# Design review: a minibinder against UbiE

The target was the bacterial ubiquinone/menaquinone biosynthesis C-methylase UbiE.

Target sequence: MEKEDREAADPFETVAETYDKLLVPALFGQWAAPVANSASVREGQRVLDVACGTGVLARALAQRVGPAGAVSALDINPAMLAVARKKGDPAIDWQEGSAEQLPYGDAQFDAVVSQFGLMLFPDPGRALREMRRVLAPGGRLAVAVFDSLDTLPAYAALADIYARVVAEEVGQALRSPFSLGDTDVLASYFNGAGIDDVVISRAEGRARFPDVDTMVAADVRGWFPFAQIRLDDQTVGTVTREAEQALAAFIGADGAVEFPLPVHIATAVRA

Starting binder sequence: MNIFFKWSILYLLHYLLYHSKDDPELQKLLEELIELFKTSSDEEFEDRKLEIFEKIAERSPRARWYYEIYKRYVEELRR

The two are predicted to dock like this:
Amino acid sequence: MEKEDREAADPFETVAETYDKLLVPALFGQWAAPVANSASVREGQRVLDVACGTGVLARALAQRVGPAGAVSALDINPAMLAVARKKGDPAIDWQEGSAEQLPYGDAQFDAVVSQFGLMLFPDPGRALREMRRVLAPGGRLAVAVFDSLDTLPAYAALADIYARVVAEEVGQALRSPFSLGDTDVLASYFNGAGIDDVVISRAEGRARFPDVDTMVAADVRGWFPFAQIRLDDQTVGTVTREAEQALAAFIGADGAVEFPLPVHIATAVRA
Amino acid sequence: MNIFFKWSILYLLHYLLYHSKDDPELQKLLEELIELFKTSSDEEFEDRKLEIFEKIAERSPRARWYYEIYKRYVEELRR
């Protein structure tokens, strides 16, 4: 009884489940179609999703390629994949692995996509070289990253609150996902990977959380534990109260926190 | 070292520690490596970090990718 209860309550899977419940609807789900469109994904193709997380893009890809196509989806985090598999499509090949050493042969895919993973990789250039390597000639690459934090004042304000109320390192943790928003820097990683014809397009989405409590919970329970950041309830309460005030301009009549979410989608065709 | 990669290493080590209750030798390796990464700079104790990480990777295939990335980082730092 007790052993089974402990094993059923895997704390790492609980974080990934919270990520999937709170962050995917608020930030990530909306990009699955634009990214698939940017890679010209269509019926019958073999497609790879790199840094697939809990699988929202991979599942959208599976719908597009249909039963004649194939989707492979890779993430280094086993807890993310555990959630993805539970929600998964039997046609998706879920793979644990590193973007810097993709476990696939040369020219295996008609399209390679990745959304909001590149800025988290230790060596983005190496990952891009691997994505190019596994992409067939004529195939298309599409990679989405957030715009710079200075275009996202709601998250800039929240990061300042975490830095002051909790610790500078926690503020930096929230700033870090926005580190590839400078398009010259982003392009330089592609150029360094031998992708000289990259096109970077800015797309406008919207972030939406049901309330400030949920926005804070999405960080605190949905990904901070992956960064070894733990906050007690009193600290969460303080952050939430300060966020209510700082984010007032983004709180609508229904209590939802909503703001523009600019994204860069980088595309290239493999020669 | 990329801060997300450092967090990813610590996440992996804690993940393995949680899932290695029946392997006290692995638990000791994990606890020592966690302590080294948490309490020292990226430039300190590199050889000891590499040694322990390699032993963990021999016992856990999941750790192999993180070890190879970390090893490459250390080699580039020393270049």

Every structure and outcome described here was predicted, and none was measured.

## Helix 4 near target P122

The first mutant carried Y73Q, and predicted binding was essentially unchanged. Binder Y73, in helix 4, had no consistent partner on the target, and the glutamine only grazed target P122. Binder N2 also lost its hydrogen bond to the backbone of target F121, at no evident net cost. The starting design remained the parent, the design on which edits were made.

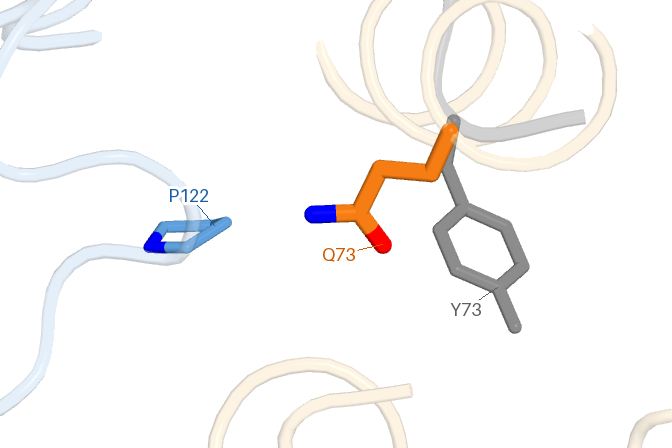
Y73Q beside target P122, with the old side chain in gray, the new one in orange and the target residue in blue. The close-ups each come from a single predicted structure, whose polar contacts are dashed; the discussion ignores those that don't recur across predictions.

## Helices 1 and 4 around target F12, P78 and E100

Y15G, in helix 1, reduced predicted binding. The tyrosine had rested against target F12 and P78, whereas glycine made no lasting contact. Nearby, binder Y18 lost target F12, and binder H14 and H19 lost their hydrogen bonds to target Q228 and D10, respectively. Removing the ring, together with glycine's poor fit to helices, may have loosened this whole stretch. The edit was dropped.

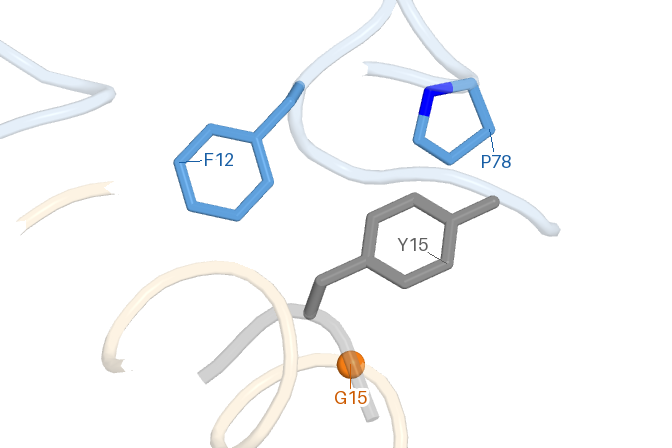
Y15G with target F12 and P78.

A mutant combining L10D, Y18W and R72W was far inferior to the parent by the score. In the parent, binder L10 lay against target Q228, binder Y18 covered target P11 and F12, and binder R72 formed a salt bridge with target E100. The mutant could not be placed reliably on the target, so its contacts were unknown. A new charge, a bulkier ring and the removal of a salt bridge were all plausible causes, and none could be singled out. The parent was retained.

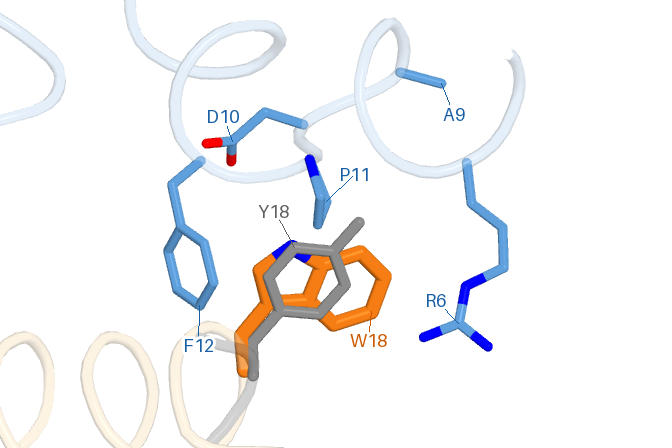
Y18W, with the mutant laid onto the parent's pose, among target R6, A9, D10, P11 and F12.

Together, L10V, H19Y and I69K were predicted to be severely damaging. Besides shortening the residue next to target Q228, they replaced the histidine that bonded to target D10 and the isoleucine that sat against target E100 and P122. No dependable binding mode emerged. Valine favors helices less than leucine does, and lysine is a poor substitute for compact nonpolar packing, but the effects could not be separated. All three edits were discarded.

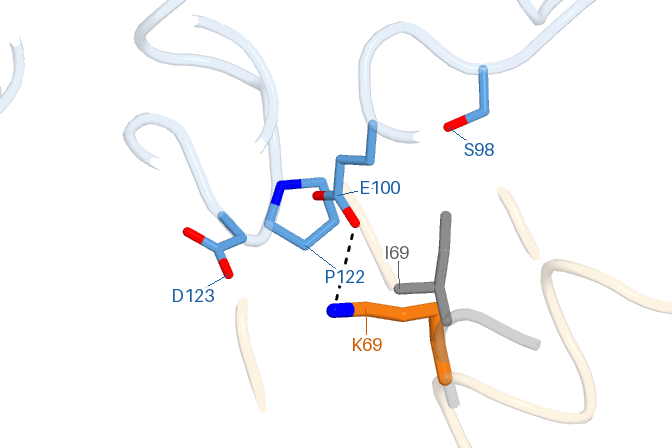
I69K with target S98, E100, P122 and D123.

With I3A, Y15F and Y66N, predicted binding was greatly reduced. Binder I3 had only brushed target S176, while binder Y15 contacted target F12 and P78. Binder Y66 had both leaned on target I76 and hydrogen-bonded to its backbone, a reach that the much shorter asparagine would probably struggle to match. That remained conjecture, since the edits came together and the mutant's position was uncertain. None was kept.

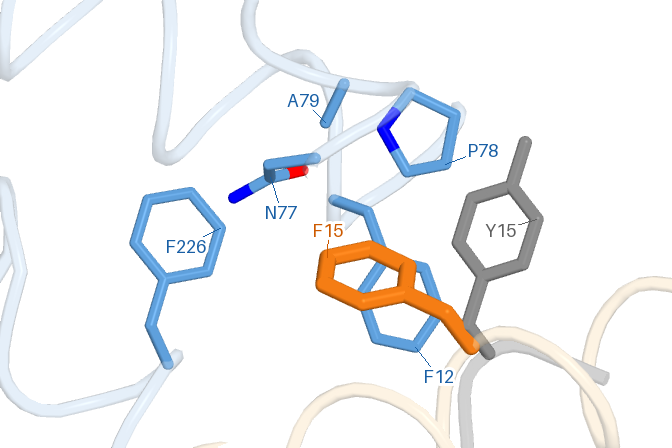
Y15F, with the mutant superimposed on the parent's pose, near target F12, N77, P78, A79 and F226.

The single edit Y18F proved inferior by the score. Without its hydroxyl, the ring still met target P11 but exchanged target F12 for A8, and binder H19 lost its hydrogen bond to target D10. There were gains elsewhere: binder I3 reached target A173, binder W7 reached target W223, and binder Y11 bonded to the backbone of target A79. These apparently did not make up for the losses, and the tyrosine stayed.

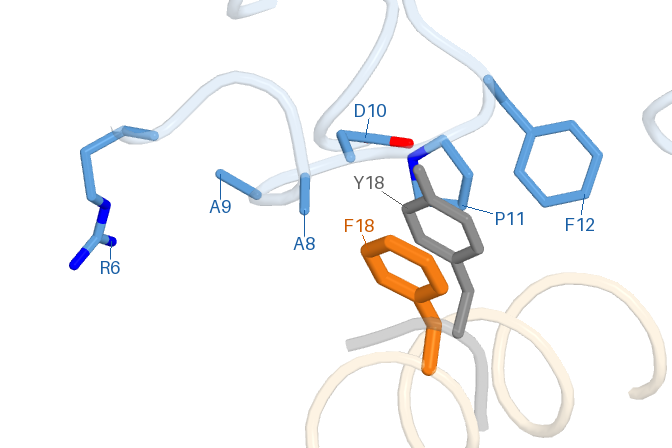
Y18F with target R6, A8, A9, D10, P11 and F12.

H14I was predicted to be damaging. Isoleucine preserved the histidine's packing against target F12 and Q228, but its side chain could not hydrogen-bond to the latter. Binder Y15 and Y18 both lost target F12, and the bond between binder H19 and target D10 disappeared again. The losses shared by Y15G, Y18F and H14I suggested that this part of helix 1 engaged the target as a unit. The edit was not adopted.

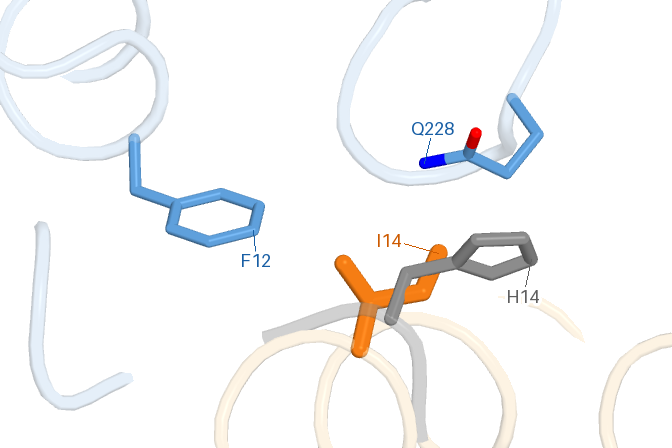
H14I with target F12 and Q228.

## Helix 4 at target E96

R62H improved predicted binding. Histidine kept the arginine's packing against target P78 and E96, and a hydrogen bond to E96 replaced the salt bridge. Binder W65 traded target E96 for Q101, while binder N2 lost its bond to the backbone of target F121. A compact ring has less flexibility to give up on binding than a long arginine, which may have suited this site, although the contacts alone did not explain the gain. This mutant became the parent.

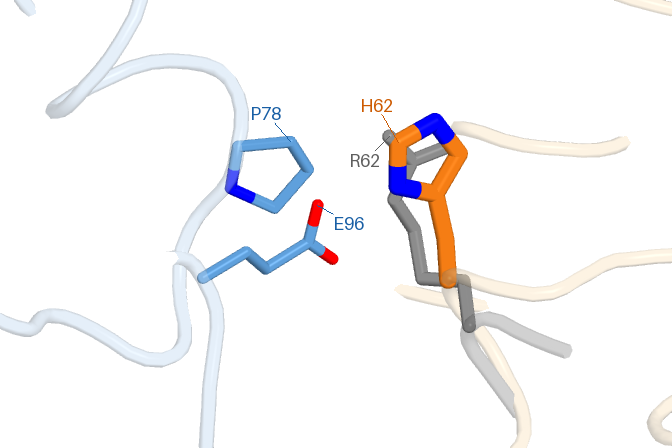
R62H with target P78 and E96.

## Helix 1 at target A227 and helix 4 at target S98

W7N, early in helix 1, left the mutant far inferior by the score. The tryptophan had spanned target A173 and A227, which lie in separate helices. With asparagine, the binder had no reliably modelled position. A small polar amide presumably could not replace a broad ring over these nonpolar residues, and the edit was rejected.

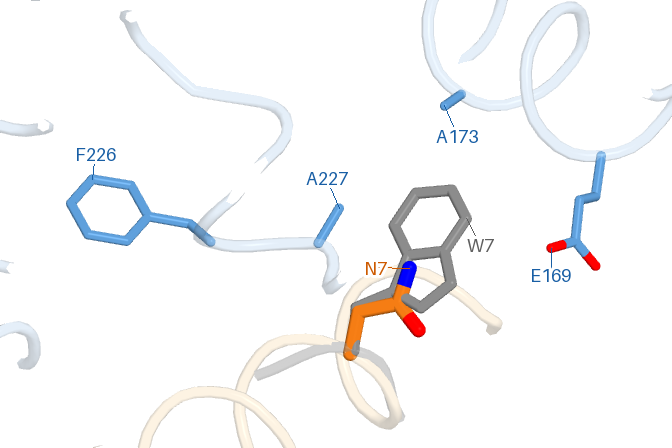
W7N, with the mutant laid onto the parent's pose, beside target E169, A173, F226 and A227.

The helix 4 edits W65G, E68Q and Y73Q were jointly predicted to be advantageous. Binder W65 had covered target I76, G97, S98 and Q101, whereas glycine only skimmed I76 and S98. Binder Q68 lightly touched target S98 and Q101, where the glutamate had grazed just Q101, and binder Q73 brushed target P122. In helix 1, binder W7 gained target E169 and I229, while binder F4 left target L120 and P177 and gained A173.

Removing bulk or a negative charge may have let the binder settle differently. Y73Q had been neutral in the starting design, which hinted at the other two edits, but neither was tested alone. All three were carried into the new parent.

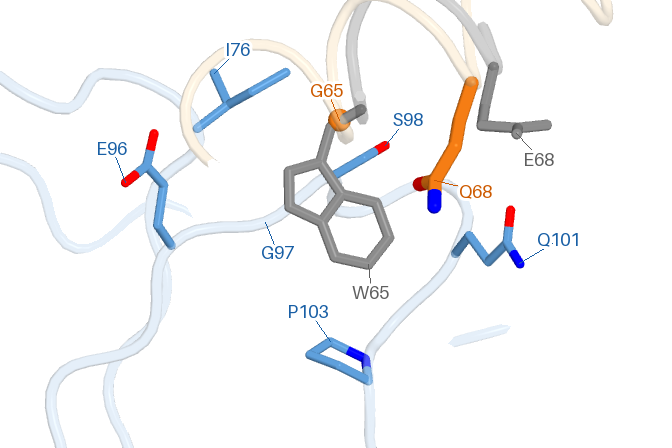
W65G and E68Q with target I76, E96, G97, S98, Q101 and P103.

When W7N was made on this parent, predicted binding was sharply reduced. Here the tryptophan had contacted target E169, A173, A227 and I229, and once more no trustworthy complex was modelled without it. The same result in two backgrounds supported reading binder W7 as an anchor, and it was retained.

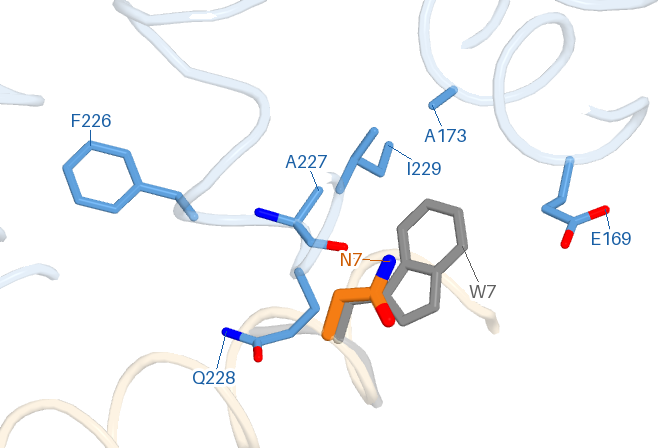
W7N, with the mutant superimposed on the parent's pose, among target E169, A173, F226, A227, Q228 and I229.

## Helix 4 along target E96 to R126

The I69L mutant was inferior to its parent by the score. Leucine held on to target S98 and E100 but lost the isoleucine's contact with target P122, and binder R72 lost a hydrogen bond to target Q101. Because the two side chains match in size and are similarly nonpolar, the position of the branch probably mattered. Isoleucine was kept.

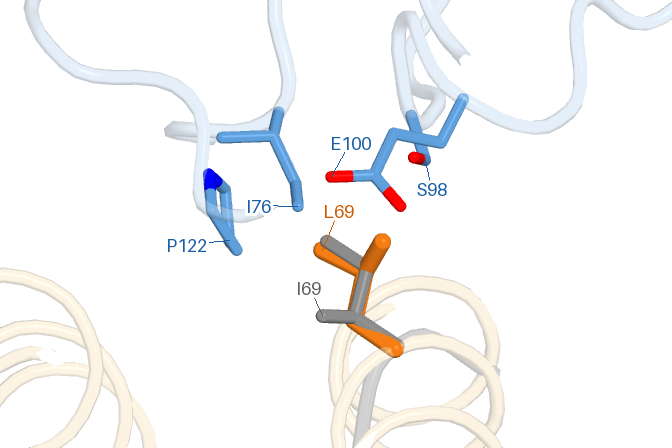
I69L with target I76, S98, E100 and P122.

P61K gave a mutant that was superior by the score. The proline had made no persistent target contact, and the lysine only just reached target E96. So slight a contact explained little, though attraction between opposite charges or a less constrained helical backbone could have contributed. The mutant took over as parent.

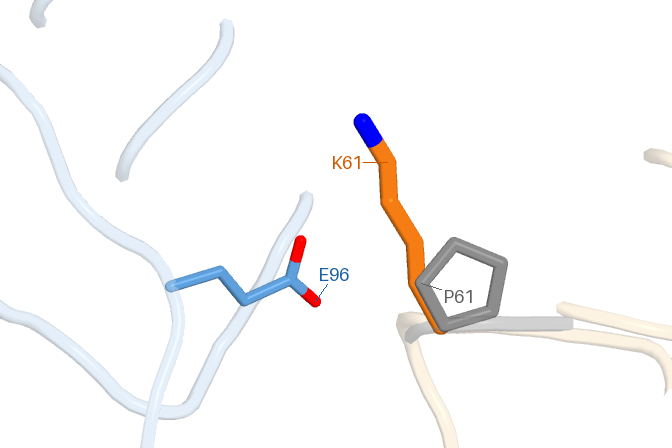
P61K with target E96.

R72L was predicted to be tolerated, with no clear change either way. The arginine had formed a salt bridge with target E100 and a hydrogen bond to target Q101, but also lay against the like-charged target R126. Leucine kept only the packing on R126, and binder Y11 gained a backbone hydrogen bond with target Q228. Lost attraction and relieved repulsion may have roughly cancelled. The edit was not carried forward.

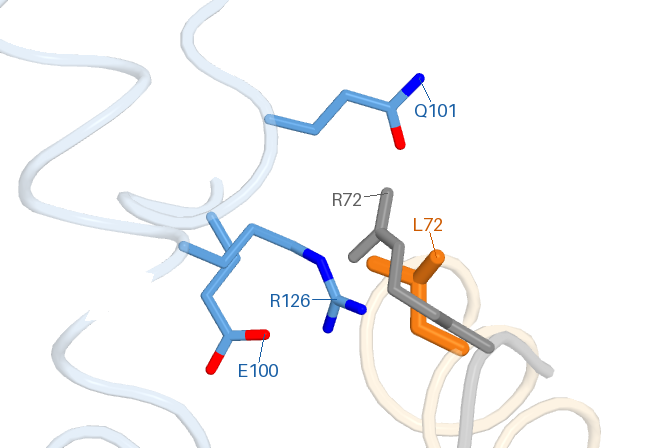
R72L with target E100, Q101 and R126.

## The whole interface

The best design carried P61K, R62H, W65G, E68Q and Y73Q. It was far superior to the starting design by the score, and its interface was predicted with confidence.

Final binder sequence: MNIFFKWSILYLLHYLLYHSKDDPELQKLLEELIELFKTSSDEEFEDRKLEIFEKIAERSKHARGYYQIYKRQVEELRR

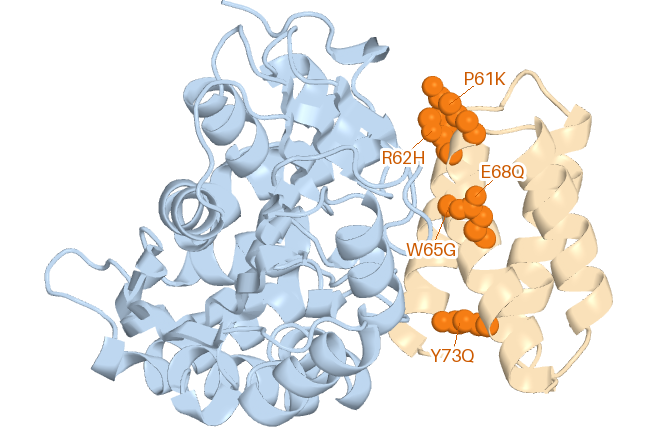
The final complex, with the target in pale blue, the binder in pale orange and side chains that differ from the start as orange spheres.

On binder helix 1, the predictions favored an aromatic face. The clearest need was a large ring at position 7, against target E169, A227 and I229. Tyrosines 15 and 18 were favored around target F12, with even phenylalanine falling short at 18. Histidine was preferred to isoleucine at 14, although it was not among the final design's main contacts. Binder F4, F5 and Y11 also carried the interface but were never varied, and binder L10 and H19 changed only alongside other edits.

On binder helix 4, the predictions favored lysine at 61 and histidine at 62 near target E96, and isoleucine at 69 against target P122. Binder Y66 remained against target I76, though its role was never isolated. Position 65 needed no large ring, at least alongside glutamines at 68 and 73, and position 72 accepted arginine or leucine. The changes to avoid, by these predictions, were a small polar residue at 7, leucine at 69, and edits that disturbed the hold of helix 1 on target D10 and F12.